The nanobody in this design series covered a patch of the large ribosomal subunit protein eL33 made mostly of β-strands, together with both ends of the target chain. On this surface, glutamates and lysines lay beside nonpolar side chains, and the nanobody met them mainly through CDR2 and CDR3. All structures and binding effects described here were computed, not measured.

Target sequence: MKGKILSYRRGRRKQNVNQMLIEVENVTSKEDAEKLVGKKLVWETPGGREIKGELIAVHGGKGVLRAKFERNLPGQSITTFVEIEG

Starting nanobody: QVQLQESGGGLVQAGGSLRLSCAASGHTSSIRRMGWFRQAPGKEREFVGAIRLRIGFTSYADSVKDRFTISRDNAKNTVYLEMNNLKPEDTAVYYCAASVPPGVGSYYPEYYDYWGQGTQVTVSS

Predicted complex (target, then binder):
Amino acid sequence: MKGKILSYRRGRRKQNVNQMLIEVENVTSKEDAEKLVGKKLVWETPGGREIKGELIAVHGGKGVLRAKFERNLPGQSITTFVEIEG
Amino acid sequence: QVQLQESGGGLVQAGGSLRLSCAASGHTSSIRRMGWFRQAPGKEREFVGAIRLRIGFTSYADSVKDRFTISRDNAKNTVYLEMNNLKPEDTAVYYCAASVPPGVGSYYPEYYDYWGQGTQVTVSS
Repeated sequence: MKGKILSYRRGRRKQNVNQMLIEVENVTSKEDAEKLVGKKLVWETPGGREIKGELIAVHGGKGVLRAKFERNLPGQSITTFVEIEG
Repeated sequence: QVQLQESGGGLVQAGGSLRLSCAASGHTSSIRRMGWFRQAPGKEREFVGAIRLRIGFTSYADSVKDRFTISRDNAKNTVYLEMNNLKPEDTAVYYCAASVPPGVGSYYPEYYDYWGQGTQVTVSS
């Protein structure tokens, strides 16, 4: 299952670079997005390193989820894709 | 350069099980992902499942989810496809594939750099 990194999750002050908003392929409703909470995902760096994360919450009503990654993601990750386990 | 060799194909009754193996040889330390594809006569090659070798993530086509399982034996550089509850529509040539950079989207054949010759699986009704 494929997702697109839309942006950093914005906090009250500054960016939270290890949390990202993910638009999941073929998921367009909050109800379908809720079924994905808890799933693991991975982002691949340009050098081929794999950074693992987890879908932790639904964001909004249109199939966007918040992901938390094991380390900070660089800004160049925005608009790129992740693979969701399953 | 990497070589892949599938084994374990054959004829099986509907509802039966088979285990396919894919042994990798050559420059295997560069391989980041291994996958299984299948092709029935007159159809395009379709994704079955894949495993990311460094982190252990697996993914499956919806048509085989909960019936097929991918595992690996690192000591033997071998990936397995356990196929359970086989159906006649599972009849196909099964191909093992490997990629150096895993990329995104395990389901696309163009993201795989090395391919085996295939093994026939025939499921009789």

Residues are numbered sequentially along each chain, not by an antibody numbering scheme. Every mutation was made in the nanobody, and each step was compared with the reference, the best design up to that point.

## Step 1: Arg52Ser and Arg54Ser

The CDR2 mutations Arg52Ser and Arg54Ser gave a predicted loss against the starting design. Arg52 had rested on target Val42 and formed salt bridges with target Glu50 and Glu83, whereas Arg54 had only grazed Glu50. The variant could not be placed reliably on the target. Serine is too short and lacks the charge to replace those salt bridges, a likely cause, although the mutations were not separated.

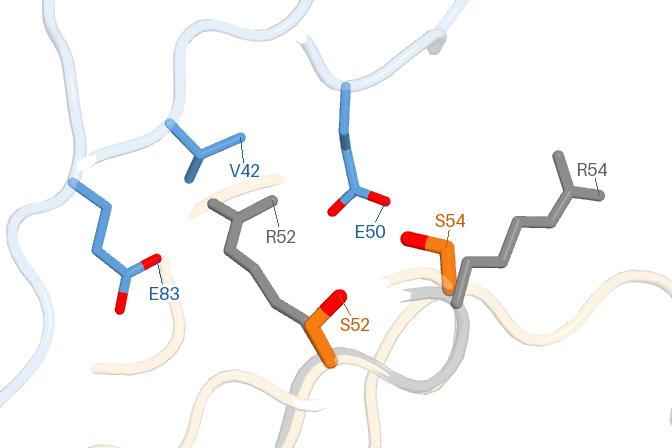
Arg52Ser and Arg54Ser laid onto the earlier design's pose near target Val42, Glu50 and Glu83, with old side chains gray, new ones orange and target residues blue. Throughout, dashed lines are the polar contacts of just the one model drawn; some don't hold up in repeat predictions, and the text doesn't count them.

## Step 2: Ser59Thr and Gly105Leu

Ser59Thr in CDR2 and Gly105Leu in CDR3 produced a large predicted gain, and the variant became the reference. Gly105 had scarcely reached target Glu83, but leucine packed against both it and target Lys2. Thr59 gave up the serine's hydrogen bond to Glu83 and made only light contacts. Arg52 added a salt bridge with target Glu44, and Val104 added packing on target Glu44 and Val82. Leucine plausibly helped by covering the nonpolar stems of charged side chains, but the result belonged to the pair.

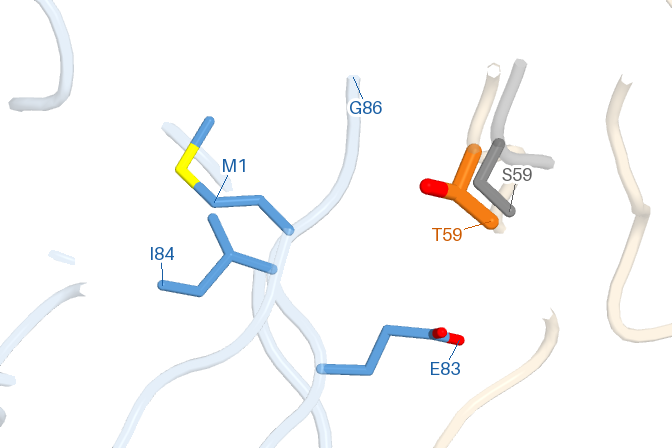
Ser59Thr beside target Met1, Glu83, Ile84 and Gly86.

## Step 3: Tyr107Phe

Tyr107Phe in CDR3 was predicted to be harmless but no improvement, so the reference stayed. The tyrosine had brushed target Lys2, Glu25 and Glu83, and the phenylalanine packed on Lys2. The hydroxyl group apparently contributed little in this setting.

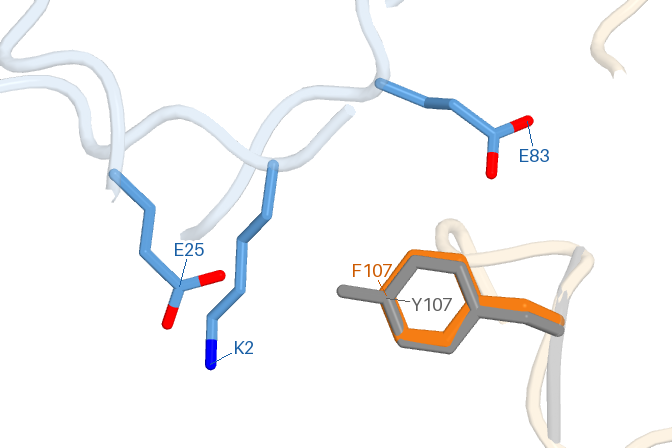
Tyr107Phe with target Lys2, Glu25 and Glu83.

## Step 4: Arg52His

Arg52His was predicted to destabilize the complex and was not kept. Arginine had packed on target Val42 and formed salt bridges with target Glu44, Glu50 and Glu83. Histidine retained only a hydrogen bond to Glu83, and Val104 lost its packing on target Phe81 and Val82. This single mutation suggested that the glutamate cluster favored a long, positively charged side chain over a shorter, mostly neutral one.

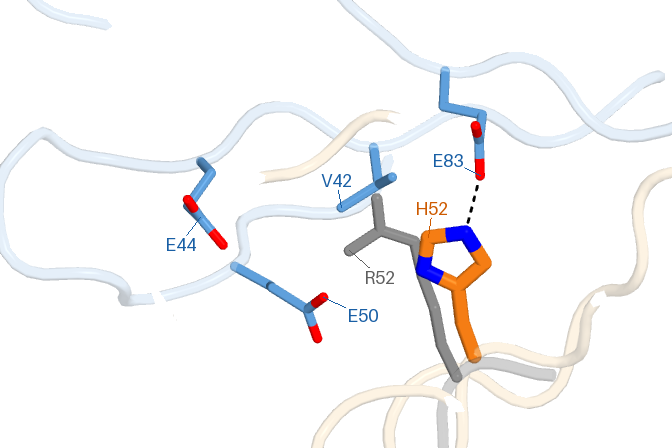
Arg52His among target Val42, Glu44, Glu50 and Glu83.

## Step 5: Gly103Asp and Leu105Met

A large predicted loss followed the CDR3 mutations Gly103Asp and Leu105Met. In the reference, the Gly103 backbone hydrogen-bonded to target Glu44, and Leu105 lay against target Lys2 and Glu83. No dependable binding arrangement emerged for the variant. Aspartate may have been repelled by Glu44, and flexible methionine may have packed less well than leucine.

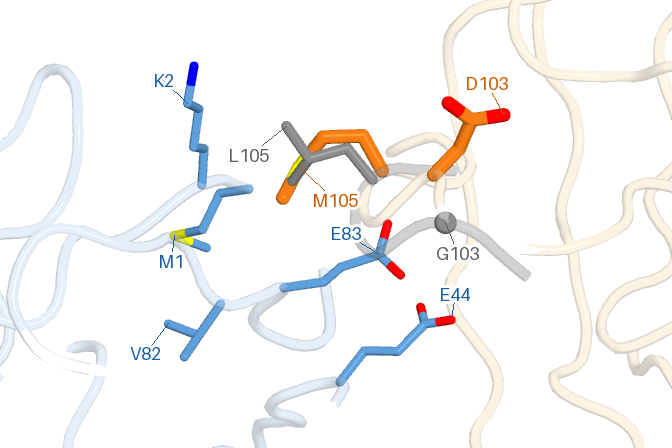
Leu105Met and Gly103Asp near target Met1, Lys2, Glu44, Val82 and Glu83.

## Step 6: Gly103Asp

On its own, Gly103Asp was predicted to be harmful. The backbone hydrogen bond to target Glu44 gave way to a marginal contact, and Phe57 shifted from target Glu83 and Ile84 toward target Lys52. An added side chain may have disturbed the loop, with like charges possibly contributing. The loss was smaller than in step 5, suggesting that Leu105Met had added to the damage there.

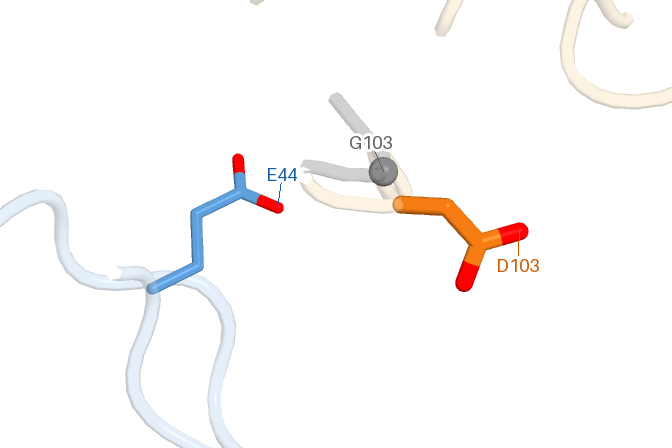
Gly103Asp next to target Glu44.

## Step 7: Phe57Ile and Val104Arg

Phe57Ile in CDR2 and Val104Arg in CDR3 were predicted to stabilize the complex, and both were carried forward. Ile57 kept the ring's packing on target Lys40, Leu41, Val42 and Glu85, exchanging target Glu83 and Ile84 for Lys52. Val104 had packed on target Glu44, Phe81 and Val82, with its own backbone bonded to Glu44. Arg104 instead reached target Trp43 and Thr80 and hydrogen-bonded to the backbone of Glu44. Arginine can combine packing with hydrogen bonding at its tip, which may have suited this site, but neither mutation was tested alone.

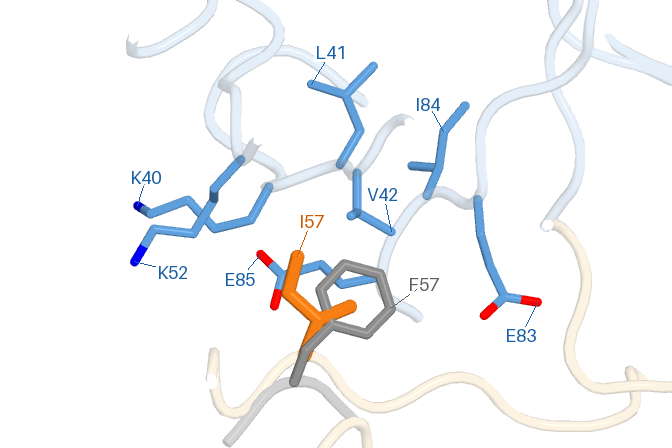
Phe57Ile against target Lys40, Leu41, Val42, Lys52, Glu83, Ile84 and Glu85.

## Step 8: Arg52Ser and Tyr107Asp

Combining Arg52Ser with Tyr107Asp caused a large predicted loss. Ser52 offered a hydrogen bond to target Glu50 in place of the arginine's salt bridges and its packing on target Val42. Asp107, like the tyrosine, only skimmed target Lys2. Arg104 also lost contact with target Trp43, and Thr59 lost a hydrogen bond to the backbone of target Met1. Removal of Arg52 was the likelier cause, given step 4, though the aspartate could have contributed.

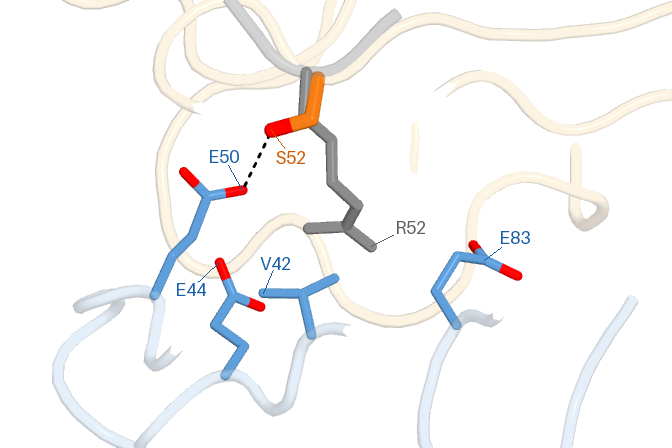
Arg52Ser with target Val42, Glu44, Glu50 and Glu83.

## Step 9: Arg52Lys, Thr59Leu and Arg104Val

Together, Arg52Lys, Thr59Leu and Arg104Val were predicted to destabilize the complex severely. The variant's position on the target was uncertain. Lysine preserved the charge of Arg52 but lacked the broad guanidinium group that can span neighboring glutamates. Leucine had no hydroxyl to match the Thr59 bond to the target Met1 backbone, and valine lacked the reach of Arg104 toward target Trp43 and Thr80. Any of these could have mattered.

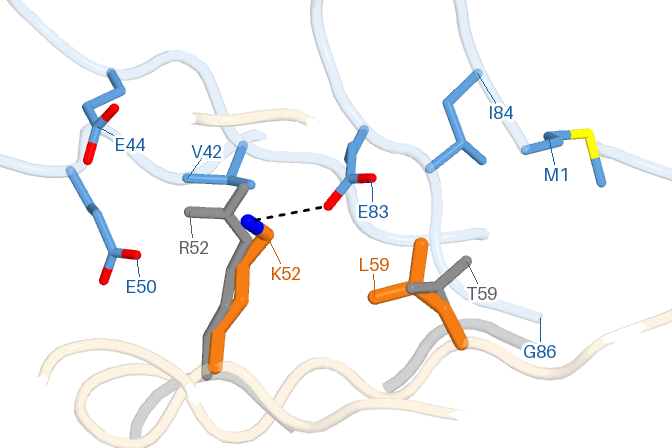
Arg52Lys and Thr59Leu near target Met1, Val42, Glu44, Glu50, Glu83, Ile84 and Gly86.

## Step 10: Ile57Glu

The single mutation Ile57Glu was predicted to be very harmful. Isoleucine had covered target Leu41 and Val42 along with Lys40, Lys52 and Glu85, and with glutamate the complex could not be modelled with confidence. Despite the flanking target lysines, the site appeared to need a nonpolar group, as both phenylalanine and isoleucine had provided. Burying a carboxylate near target Glu85 was probably costly.

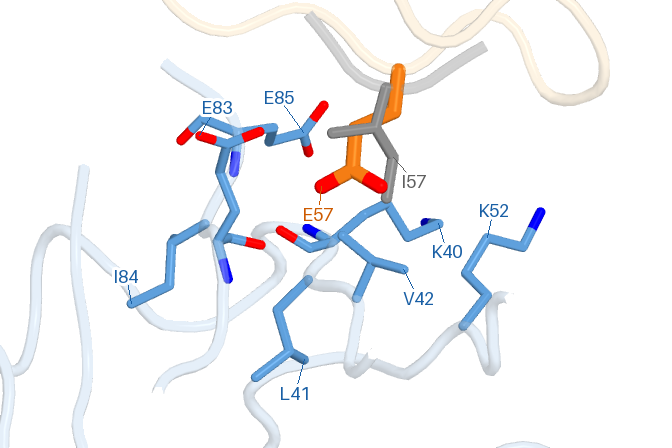
Ile57Glu laid onto the earlier design's pose, with target Lys40, Leu41, Val42, Lys52, Glu83, Ile84 and Glu85.

## Step 11: Pro102Ile and Gly103Ser

Pro102Ile and Gly103Ser in CDR3 led to a predicted loss. Pro102 had packed on target Glu44 while the Gly103 backbone bonded to it, and both replacements made only glancing contact. Since neutral serine lost the same bond as aspartate had, loop shape may have mattered more than charge, although the proline mutation clouded that comparison.

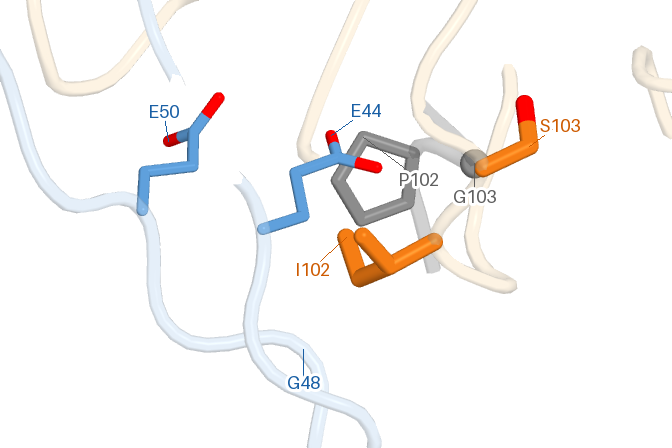
Pro102Ile and Gly103Ser near target Glu44, Gly48 and Glu50.

## Step 12: Tyr111Glu

Tyr111Glu in CDR3 brought a predicted gain and defined a new reference. Neither residue made a persistent contact with the target. Elsewhere, Arg104 gained packing on target Phe81 and Tyr107 on target Met1, while Arg52 lost its salt bridge with target Glu44. An indirect effect on the loop was possible, but the contacts did not establish a cause.

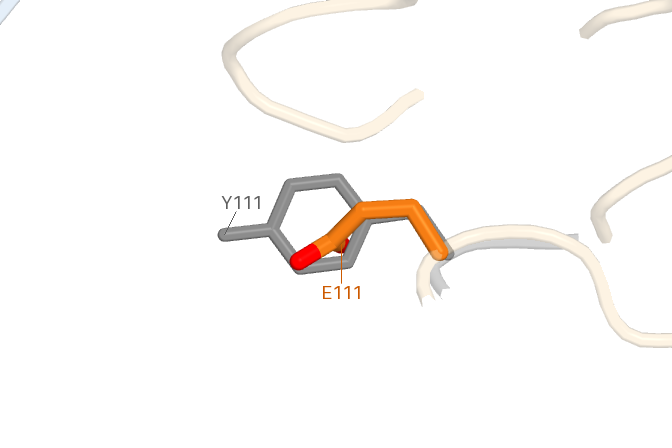
Tyr111Glu, with no target residue close enough to be drawn.

## Step 13: Arg104Val, Ser106Thr and Tyr108Ile

The CDR3 mutations Arg104Val, Ser106Thr and Tyr108Ile were predicted to destabilize the complex strongly. Val104 kept its own backbone bond to target Glu44 but lost the arginine's bond to the Glu44 backbone, and it packed on target Val82 instead of Phe81. Thr106 preserved the serine's hydrogen bonds to target Glu83, while Ile108 lost a faint contact with target Lys2. Pro102 packing and the Thr59 bond to target Met1 also disappeared. Valine had been accommodated at position 104 in earlier references, so the combination may have unsettled the loop.

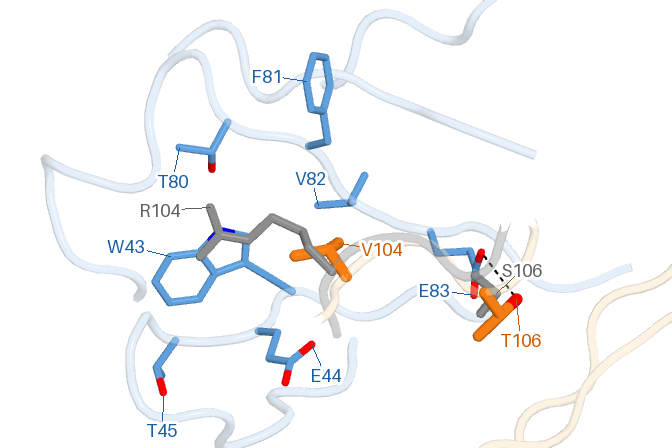
Arg104Val and Ser106Thr with target Trp43, Glu44, Thr45, Thr80, Phe81, Val82 and Glu83.

## Step 14: Gly56Asp and Asp113Asn

Gly56Asp in CDR2 and Asp113Asn in CDR3 left predicted binding essentially unchanged and were not adopted. Neither position held a steady target contact before or after, which probably explained the tolerance. A salt bridge appeared between Arg32 in CDR1 and target Glu50 without evident benefit.

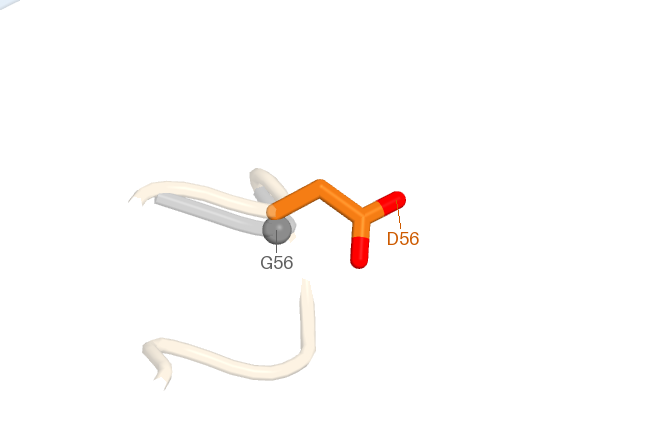
Gly56Asp, with no target residue near enough to be shown.

## Step 15: Arg52Asn and Leu105Thr

With Arg52Asn and Leu105Thr, the predicted loss was large. No reliable model of the complex was obtained. Asparagine could not reproduce the Arg52 salt bridges with target Glu50 and Glu83, and threonine offered less nonpolar surface than Leu105 had laid on target Lys2, Phe81 and Glu83. CDR2 and CDR3 may therefore have been weakened together.

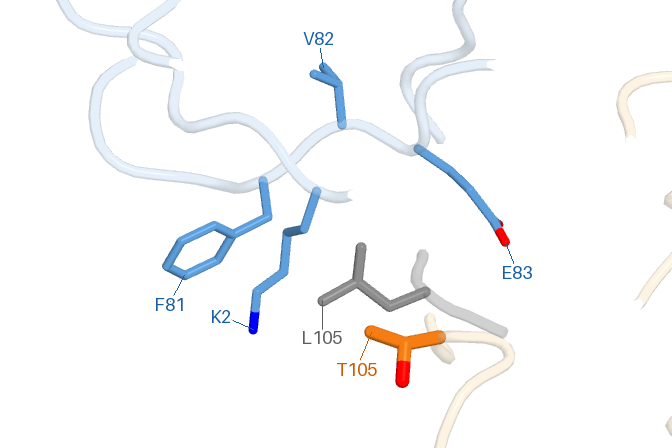
Leu105Thr near target Lys2, Phe81, Val82 and Glu83.

## Step 16: Pro101Leu, Tyr107Leu and Asp113Asn

Pro101Leu, Tyr107Leu and Asp113Asn, all in CDR3, were predicted to be helpful and entered the reference. The mutated residues themselves lost contact overall. Tyr107 had packed on target Met1 and Lys2 and bonded to their backbones, whereas Leu107 merely grazed target Glu83. Leu101 lost the proline's slight contact with target Glu44, and position 113 remained clear of the target. However, Arg32 and Arg52 each gained a salt bridge with Glu44, and Arg32 bonded to the backbone of target Gly48. A loop rearrangement may have favored these arginines, but no single mutation could be credited.

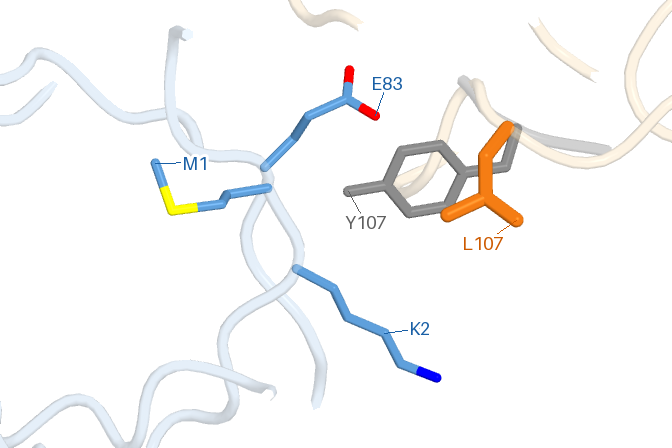
Tyr107Leu beside target Met1, Lys2 and Glu83.

## Step 17: Thr59Lys

Thr59Lys resulted in a large predicted loss. Threonine had bonded to the target Met1 backbone and packed on target Glu83. Lysine formed no salt bridge and only brushed target Glu83 and Gly86. Framework Tyr60 lost its packing on Gly86, and Leu105 moved from target Phe81 to Glu83. The site seemed to suit a small hydroxyl-bearing residue, even with a glutamate nearby.

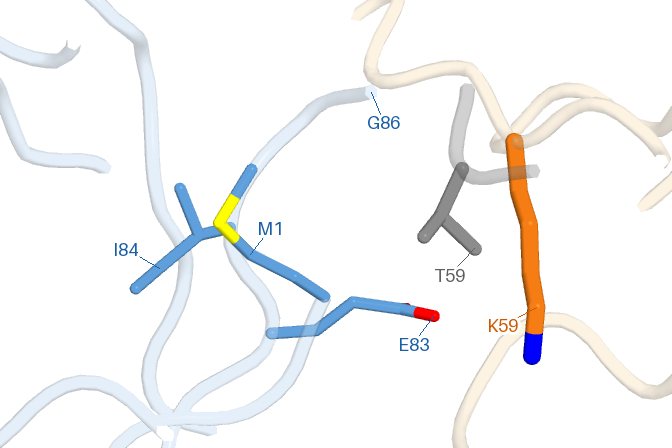
Thr59Lys with target Met1, Glu83, Ile84 and Gly86.

## Step 18: Ile55Asn and Arg104Phe

Ile55Asn in CDR2 and Arg104Phe in CDR3 were predicted to be strongly harmful. The variant had no well-defined position on the target. Ile55 had packed on target Val42, Glu50 and Lys52, a role for which polar asparagine was probably ill suited. Phenylalanine might have packed near target Trp43 but could not supply the arginine's hydrogen bond to the target Glu44 backbone. Their separate effects remained unknown.

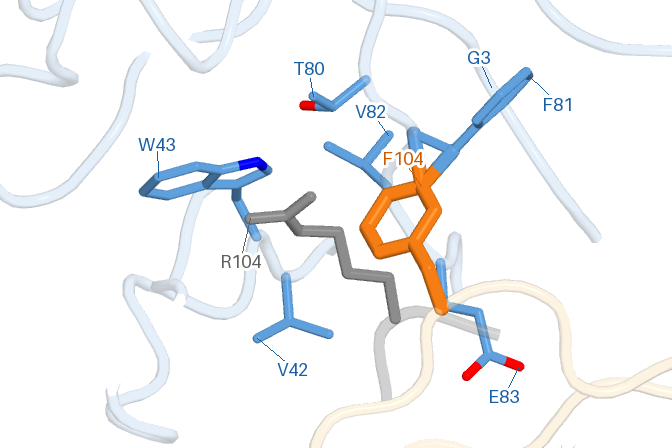
Arg104Phe near target Gly3, Val42, Trp43, Thr80, Phe81, Val82 and Glu83.

## The resulting design and the target's preferences

The best design was the reference from step 16, with a confidently modelled interface and a large predicted gain over the start. It carried Phe57Ile, Ser59Thr, Pro101Leu, Val104Arg, Gly105Leu, Tyr107Leu, Tyr111Glu and Asp113Asn.

Final nanobody: QVQLQESGGGLVQAGGSLRLSCAASGHTSSIRRMGWFRQAPGKEREFVGAIRLRIGITTYADSVKDRFTISRDNAKNTVYLEMNNLKPEDTAVYYCAASVLPGRLSLYPEEYNYWGQGTQVTVSS

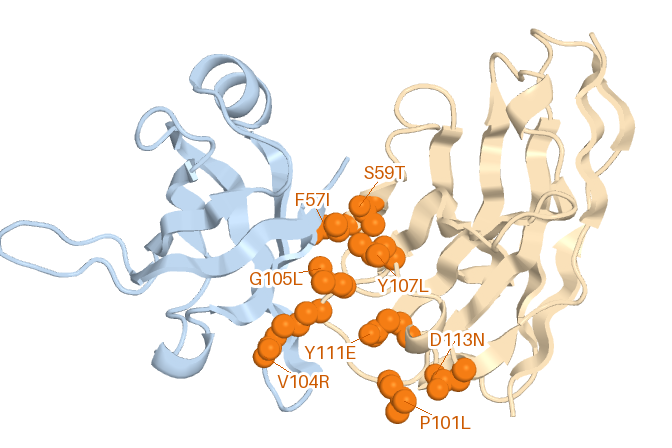
The whole final complex, with the target pale blue, the nanobody pale orange and side chains that differ from the start as orange spheres.

The predictions favored arginine at nanobody position 52, facing target Glu44, Glu50 and Glu83, with Arg32 and Arg54 joining at Glu44 and Glu50, respectively. Every variant lacking Arg52 fared worse, though only histidine was tested alone. Beside this charged center, they favored nonpolar residues at nanobody positions 55 and 57 over target Val42, and a small hydroxyl-bearing residue at 59 near target Met1.

In CDR3, the favored arrangement had Pro102 and Gly103 presenting the backbone to target Glu44, Arg104 on target Trp43 and Thr80, Leu105 on target Lys2 and Phe81, and Ser106 bonded to target Glu83. Much of this evidence came from combined mutations. Nanobody positions 56, 107, 111 and 113 were more permissive. The predictions argued most directly against shortening and neutralizing Arg52, placing an acid at position 57 or 103, and putting lysine at position 59.